Mutations in a nanobody designed against 4a-hydroxytetrahydrobiopterin dehydratase

The target is 4a-hydroxytetrahydrobiopterin dehydratase from an unclassified Hydrogenobaculum.

Target sequence: MEKLENGWIKNGKSITKTYFLENWDNITEFLIFITNLIKELDHHPDILFHTASKSITIFLTTHSSSGISEKDFEFAKRLDDWMMEHTQ

Starting nanobody, numbered sequentially rather than by an antibody scheme: QVQLVESGGGLVQPGRSLRLSCAASGYISKYSRMAWYRQAPGKQRELVASIVIESYIKYADSVKGRFTISRDNGKNTVYLQMNSLKPEDTAVYYCNVGRRAYWGQGTQVTVSS

Folding the sequences together gives this model.
């Protein structure tokens, strides 16, 4: 596995990152952001929401490219920017 | 860097209304959380209202039904309409974007006979 910037990990044809949230309000706000970002970018990551640990894991890949594309990096940047603003 | 400037505070009688505005200088995502907090002398700062997009809105119990938060993303502005003001609403009101990222300087609201 290859470590990328801001805690993203490349694993074959995908990149992944896990975000830990402090409380349920933060989780709700992040999920609202994610769903709206999916609609805006028309790009659909796989998401694992582990409720007990209050963590959300994002898996980004571009099936039409059979790997990682600029869409994945744009989505990742938008996630990181939002988290920086809201947990700084 | 974003600067937030509150306006609309003042001295009013109980039962009257005020409208607070907070204008941002700089880019704020339409998906960023915007909020109003208040702090009375000797008390901790408390959340008054928050808004994420136009449809996820929360209010403190003490202001529900009296205060309304709204946002105008085209103007980078968040508003707080405060109706039926009570002396207990007396505080400095602070605008906030992104929970921890940006805070305004505050605007004084005083509700007194």
């Amino acid at each position: 596995m290859e470590k990328l910037e801001n805690g993203w990990i490349k694993n074959g044809k995908s990149i992944t990152k896990t975000y830990f949230l402090e409380n349920w309000d933060n989780i709700t706000e992040f999920l609202i952001f994610i769903t709206n970002l999916i609609k805006e970018l028309d790009h659909h990551p796989d998401i694992l929401f582990h409720t007990a640990s209050k963590s959300i894991t994002i898996f980004l890949t571009t099936h039409s490219s059979s790997g990682i594309s600029e869409k994945d990096f744009e989505f990742a940047k938008r996630l990181d920017d939002w988290m920086m603003e809201h947990t700084q | 860097q974003v600067q937030l400037v509150e306006s609309g505070g003042g001295l009013v009688q109980p039962g009257r209304s005020l409208r607070l505005s907070c204008a941002a200088s700089g880019y704020i995502s339409k998906y960023s959380r915007m909020a109003w907090y208040r702090q009375a002398p000797g008390k901790q700062r408390e959340l008054v209202a928050s808004i994420v997009i136009e449809s996820y809105i929360k209010y403190a119990d003490s202001v529900k039904g009296r205060f309304t938060i709204s946002r105008d993303n085209g103007k980078n502005t968040v508003y707080l309409q405060m109706n039926s003001l009570k002396p207990e609403d007396t505080a400095v009101y602070y605008c906030n974007v992104g929970r921890r990222a940006y805070w305004g300087q505050g605007t004084q609201v005083t509700v007194s006979s």

All structures and changes in binding described here are computed predictions, not measurements.

The first candidate, Y56K in CDR2, is flagged as probably far looser in predicted binding than the running best, here the starting design. Binder Y56 rests against target T28 and I32, whereas the lysine variant cannot be placed reliably on the target. A flexible, charged chain is presumably a poor substitute for a broad ring on this helical patch.

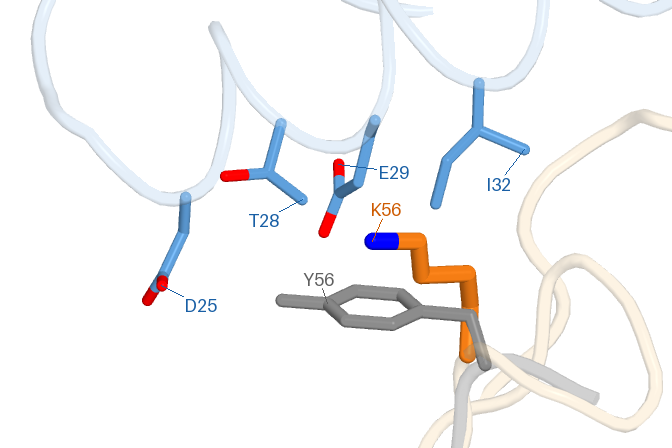
Y56K laid onto the earlier design's pose near target D25, T28, E29 and I32, with the old side chain gray, the new one orange and target residues blue. Here and below, any dashes link polar atoms that lie close in one sampled model; some don't hold up in repeat predictions, and the text doesn't count them.

S29F/I53T appears in the model to impair binding. In CDR1, F29 lies against target F33 and R78, where serine made no consistent contact. In CDR2, the smaller, more polar T53 only grazes target I32, which isoleucine packed against. The lost hydrophobic contact may outweigh the new one, but the two mutations are not tested apart.

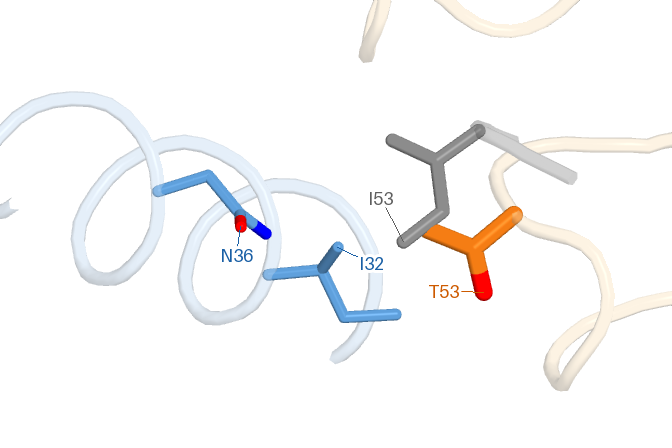
I53T with target I32 and N36.

With the running best as the baseline, Y56L lowers predicted affinity. Leucine merely brushes target T28, E29 and I32, suggesting that hydrophobicity without the ring's reach is insufficient. Elsewhere, binder Y27 gains a hydrogen bond to target R78, and binder R100 and A101 gain backbone bonds to target E85, while binder Y31 loses its bond to target E40.

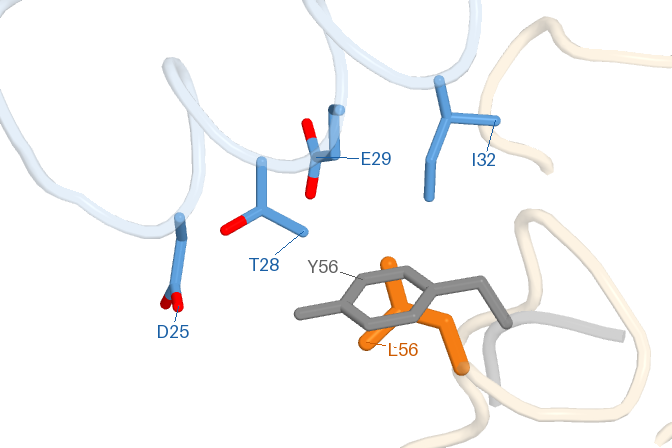
Y56L with target D25, T28, E29 and I32.

S32K, in CDR1, is flagged as probably much looser in the model than the running best. The serine hydrogen-bonds to target E85, and with lysine no dependable pose emerges. Although a positive charge might seem suited to a neighboring glutamate, the site probably lacks room for so long a side chain.

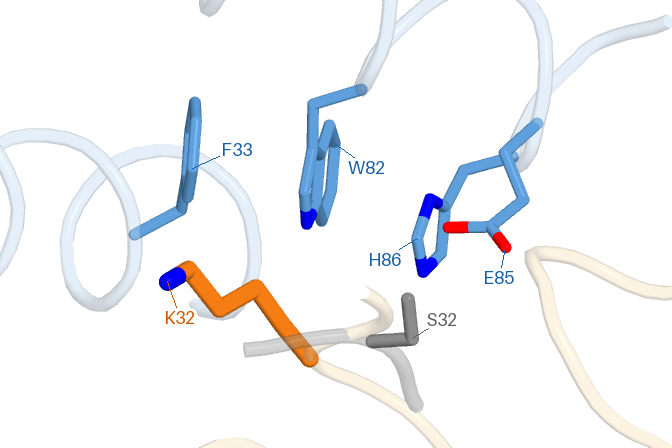
S32K laid onto the earlier design's pose near target F33, W82, E85 and H86.

R99Q, in CDR3, appears to impair modelled binding severely. The arginine forms a salt bridge with target E29 and a hydrogen bond to target N26. Glutamine, shorter and neutral, makes only glancing contact with those residues and with target E85 and H86. The likely cost is that nothing replaces the lost bonds.

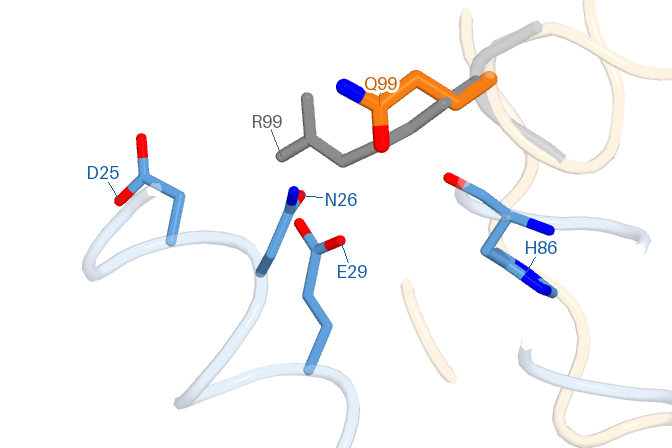
R99Q with target D25, N26, E29 and H86.

Relative to the running best, R100T keeps predicted affinity near baseline. This CDR3 arginine only skims target E22, E85, T87 and Q88, so it has little to lose. Threonine settles against Q88 at the end of the target chain, with no evident benefit, and is not carried forward.

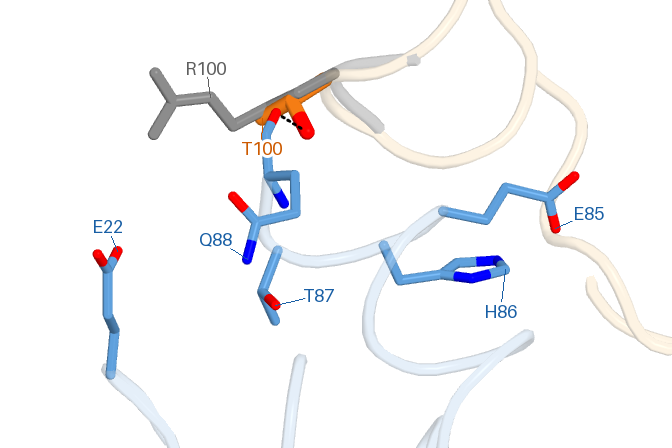
R100T with target E22, E85, H86, T87 and Q88.

The CDR3 candidate A101K is probably indistinguishable from the running best in predicted binding. Alanine and lysine both lie against target E85, and the added charge forms no salt bridge. The position seems to have room for a long side chain without rewarding it, and alanine stays.

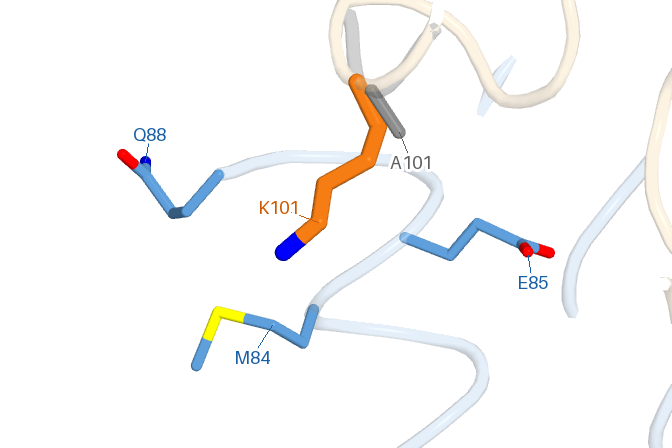
A101K with target M84, E85 and Q88.

Y31V/R33F, both in CDR1, appears to impair predicted binding greatly. Binder Y31 packs against target F33 and N36, hydrogen-bonds to E40 and makes a backbone bond to W82. Binder R33 pairs with target E29 and makes a backbone bond to H86. The double mutant has no trustworthy pose. Removing both a ring and a salt bridge could explain this, though their shares are unknown.

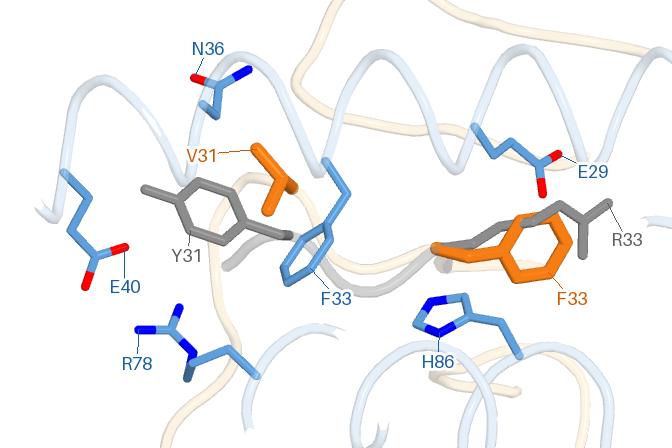
Y31V/R33F with target E29, F33, N36, E40, R78 and H86.

Against the running best, R100Q leaves computed affinity about level and is not kept. Like threonine, glutamine trades the arginine's faint contacts for packing against target Q88. Two neutral replacements now suggest that the charge at binder position 100 matters little.

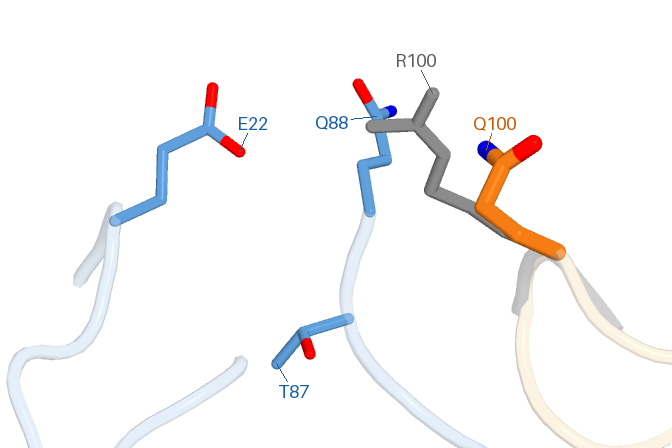
R100Q with target E22, T87 and Q88.

S32N/V52T is flagged as probably looser in the model than the running best. Binder N32 retains the hydrogen bond to target E85 and adds packing against H86, while CDR2 position 52 shifts its contact from target E29 to I32. Binder Y56, G98 and A101 gain hydrogen bonds to target D25, H86 and E85, respectively, but binder Y31 loses its bond to target E40. These contacts give no clear explanation, and neither mutation can be singled out.

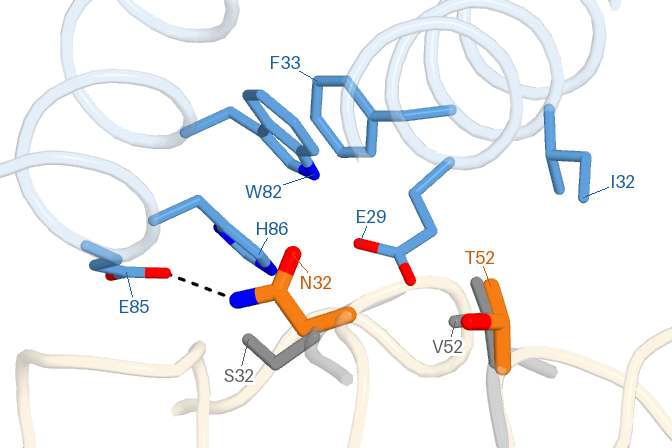
S32N/V52T with target E29, I32, F33, W82, E85 and H86.

Y31F appears to weaken predicted binding. Phenylalanine still lies against target F33 and N36 and also packs against E40, but without the hydroxyl it cannot hydrogen-bond to that glutamate. The backbone bond to target W82 disappears too. The ring probably offers too little extra surface to make up for these losses.

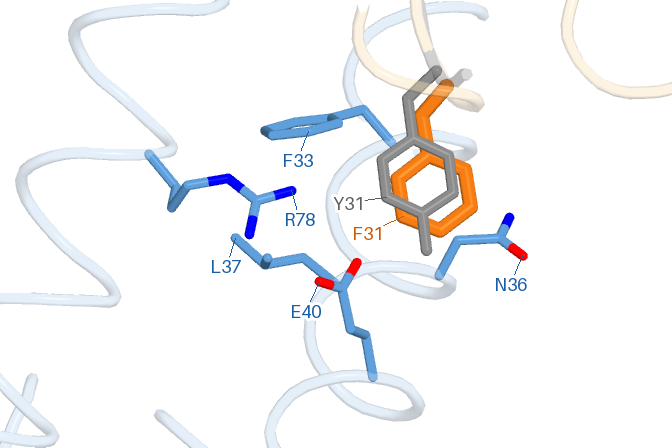
Y31F with target F33, N36, L37, E40 and R78.

With the running best as the baseline, Y102F keeps predicted affinity essentially unchanged. Either ring at this CDR3 position makes only marginal contact with target E85, so the hydroxyl seems to contribute little. The mutation is not adopted.

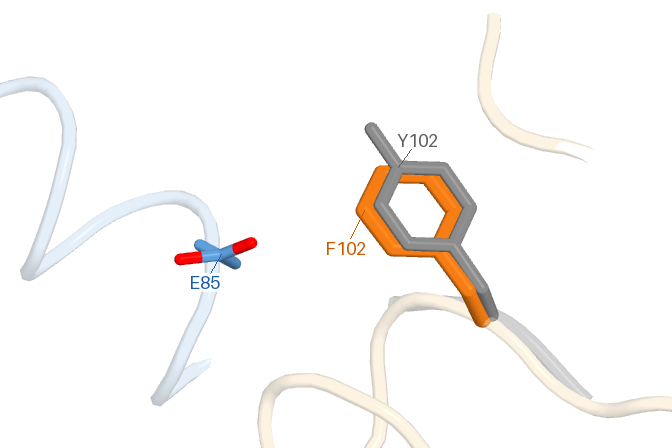
Y102F with target E85.

Y102E is flagged as probably tighter in predicted binding, and it becomes the running best. The glutamate has no persistent contact with the target, and neighboring binder A101 stops packing against target E85. The contacts do not explain the gain. An indirect effect on the CDR3 loop is possible but unproven.

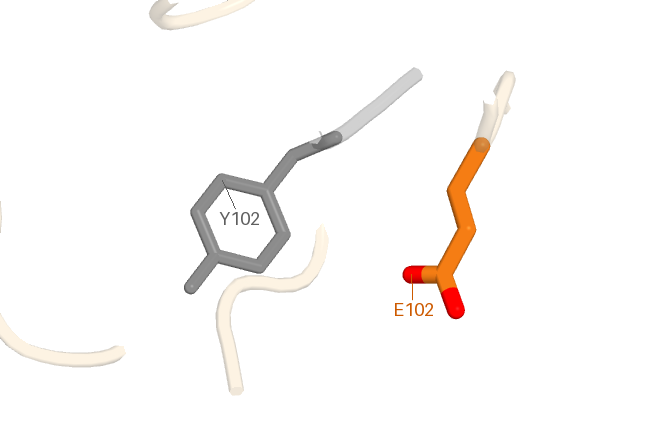
Y102E, with the old binder laid onto the new pose and no target residue close enough to be drawn.

K58H, added to the Y102E design, appears to impair modelled binding. This CDR2 lysine forms a salt bridge with target D25, whereas histidine holds no lasting contact. Being shorter and mostly uncharged at neutral pH, histidine probably cannot sustain the pairing, and lysine is retained.

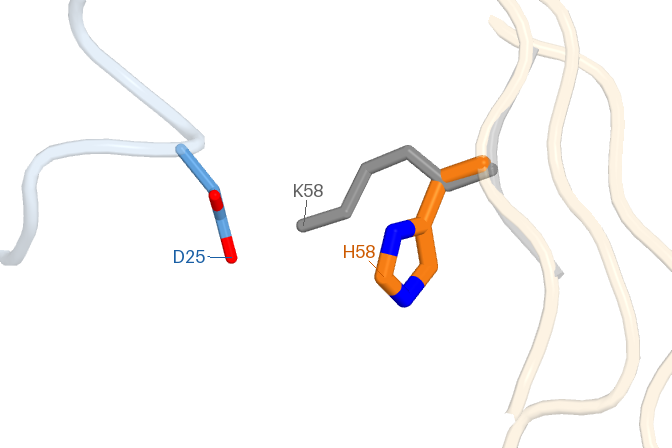
K58H with target D25.

Compared with the running best, Y31W/R99Y raises predicted affinity, and both mutations are carried forward. Binder W31 gives up the hydrogen bonds to target E40 and W82, but its larger ring spans target F33, N36, L37 and E40. Binder Y99 loses the bond to target N26 and replaces the E29 salt bridge with a hydrogen bond and packing. It preserves the arginine's packing against target H86 and backbone bond to E85.

Elsewhere, binder Y27 now packs against and hydrogen-bonds to target D81, binder S29 meets target W82, and binder V52 leaves target E29. Broader aromatic contact may supply what Y31F and R99Q lacked, although neither mutation can be credited alone.

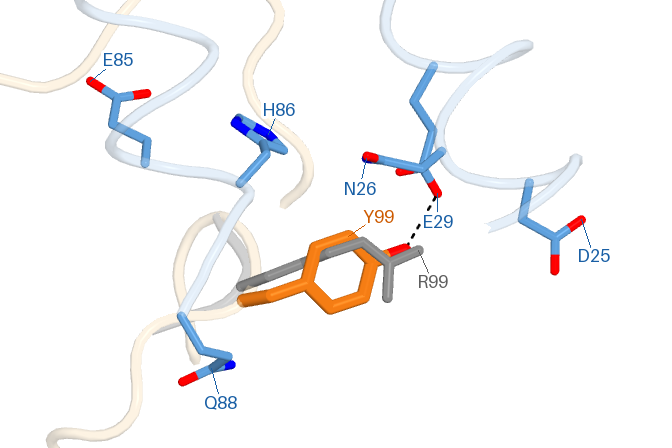
R99Y with target D25, N26, E29, E85, H86 and Q88.

S32A is flagged as probably tighter in the model than the running best, and it is kept. Alanine forfeits the serine's hydrogen bond to target E85 and only lightly touches target W82, E85 and H86, while binder S29 moves its packing from target W82 to F33. Taken with the lysine and asparagine candidates, this suggests that small size matters more here than a hydrogen bond, perhaps by letting CDR1 settle against the target.

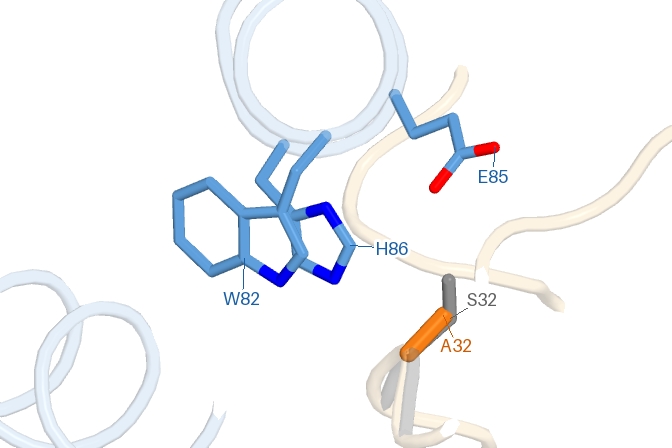
S32A with target W82, E85 and H86.

The best design overall carries Y31W/S32A/R99Y/Y102E. It has a confidently modelled interface and is predicted to bind far better than the starting nanobody.

Final sequence: QVQLVESGGGLVQPGRSLRLSCAASGYISKWARMAWYRQAPGKQRELVASIVIESYIKYADSVKGRFTISRDNGKNTVYLQMNSLKPEDTAVYYCNVGYRAEWGQGTQVTVSS

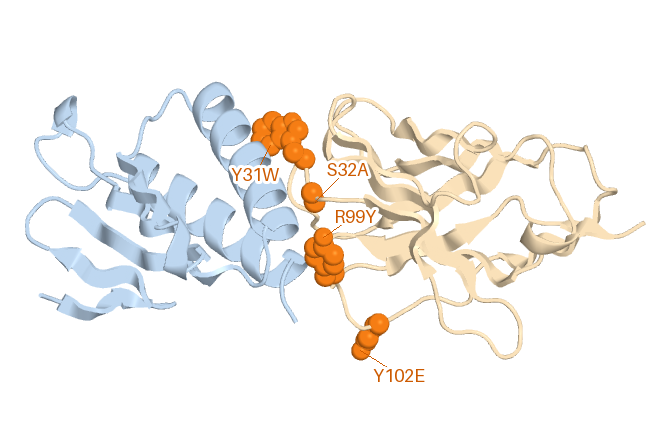
The final complex, with the target pale blue, the binder pale orange and side chains that differ from the start as orange spheres.

The predictions favor a binder that covers the target's exposed helical surface with large side chains and bonds to the acidic residues around it. In CDR1, they favor tryptophan at position 31 across target F33, N36, L37 and E40, adopted together with tyrosine at CDR3 position 99, which engages target E29 and H86. Position 32 does best with a small residue, alanine. In CDR2, V52, I53 and the ring of Y56 cover target I32, with Y56 also reaching target T28.

Binder K30, R33 and K58 form salt bridges with target E40, E29 and D25, respectively, though only K58 is tested alone. Binder Y27 and S29 add hydrogen bonds to target D81 and E85. Binder positions 100 and 101 tolerate the replacements tried, and glutamate is favored at 102 for reasons the contacts leave open.

The predictions argue against replacing the ring at 56 with leucine or lysine, dropping the hydroxyl at 31 without enlarging the ring, and placing histidine at 58 or glutamine at 99. They also discourage adding lysine merely because the target is acidic: it makes little difference at 101 and sharply lowers predicted affinity at 32 and 56.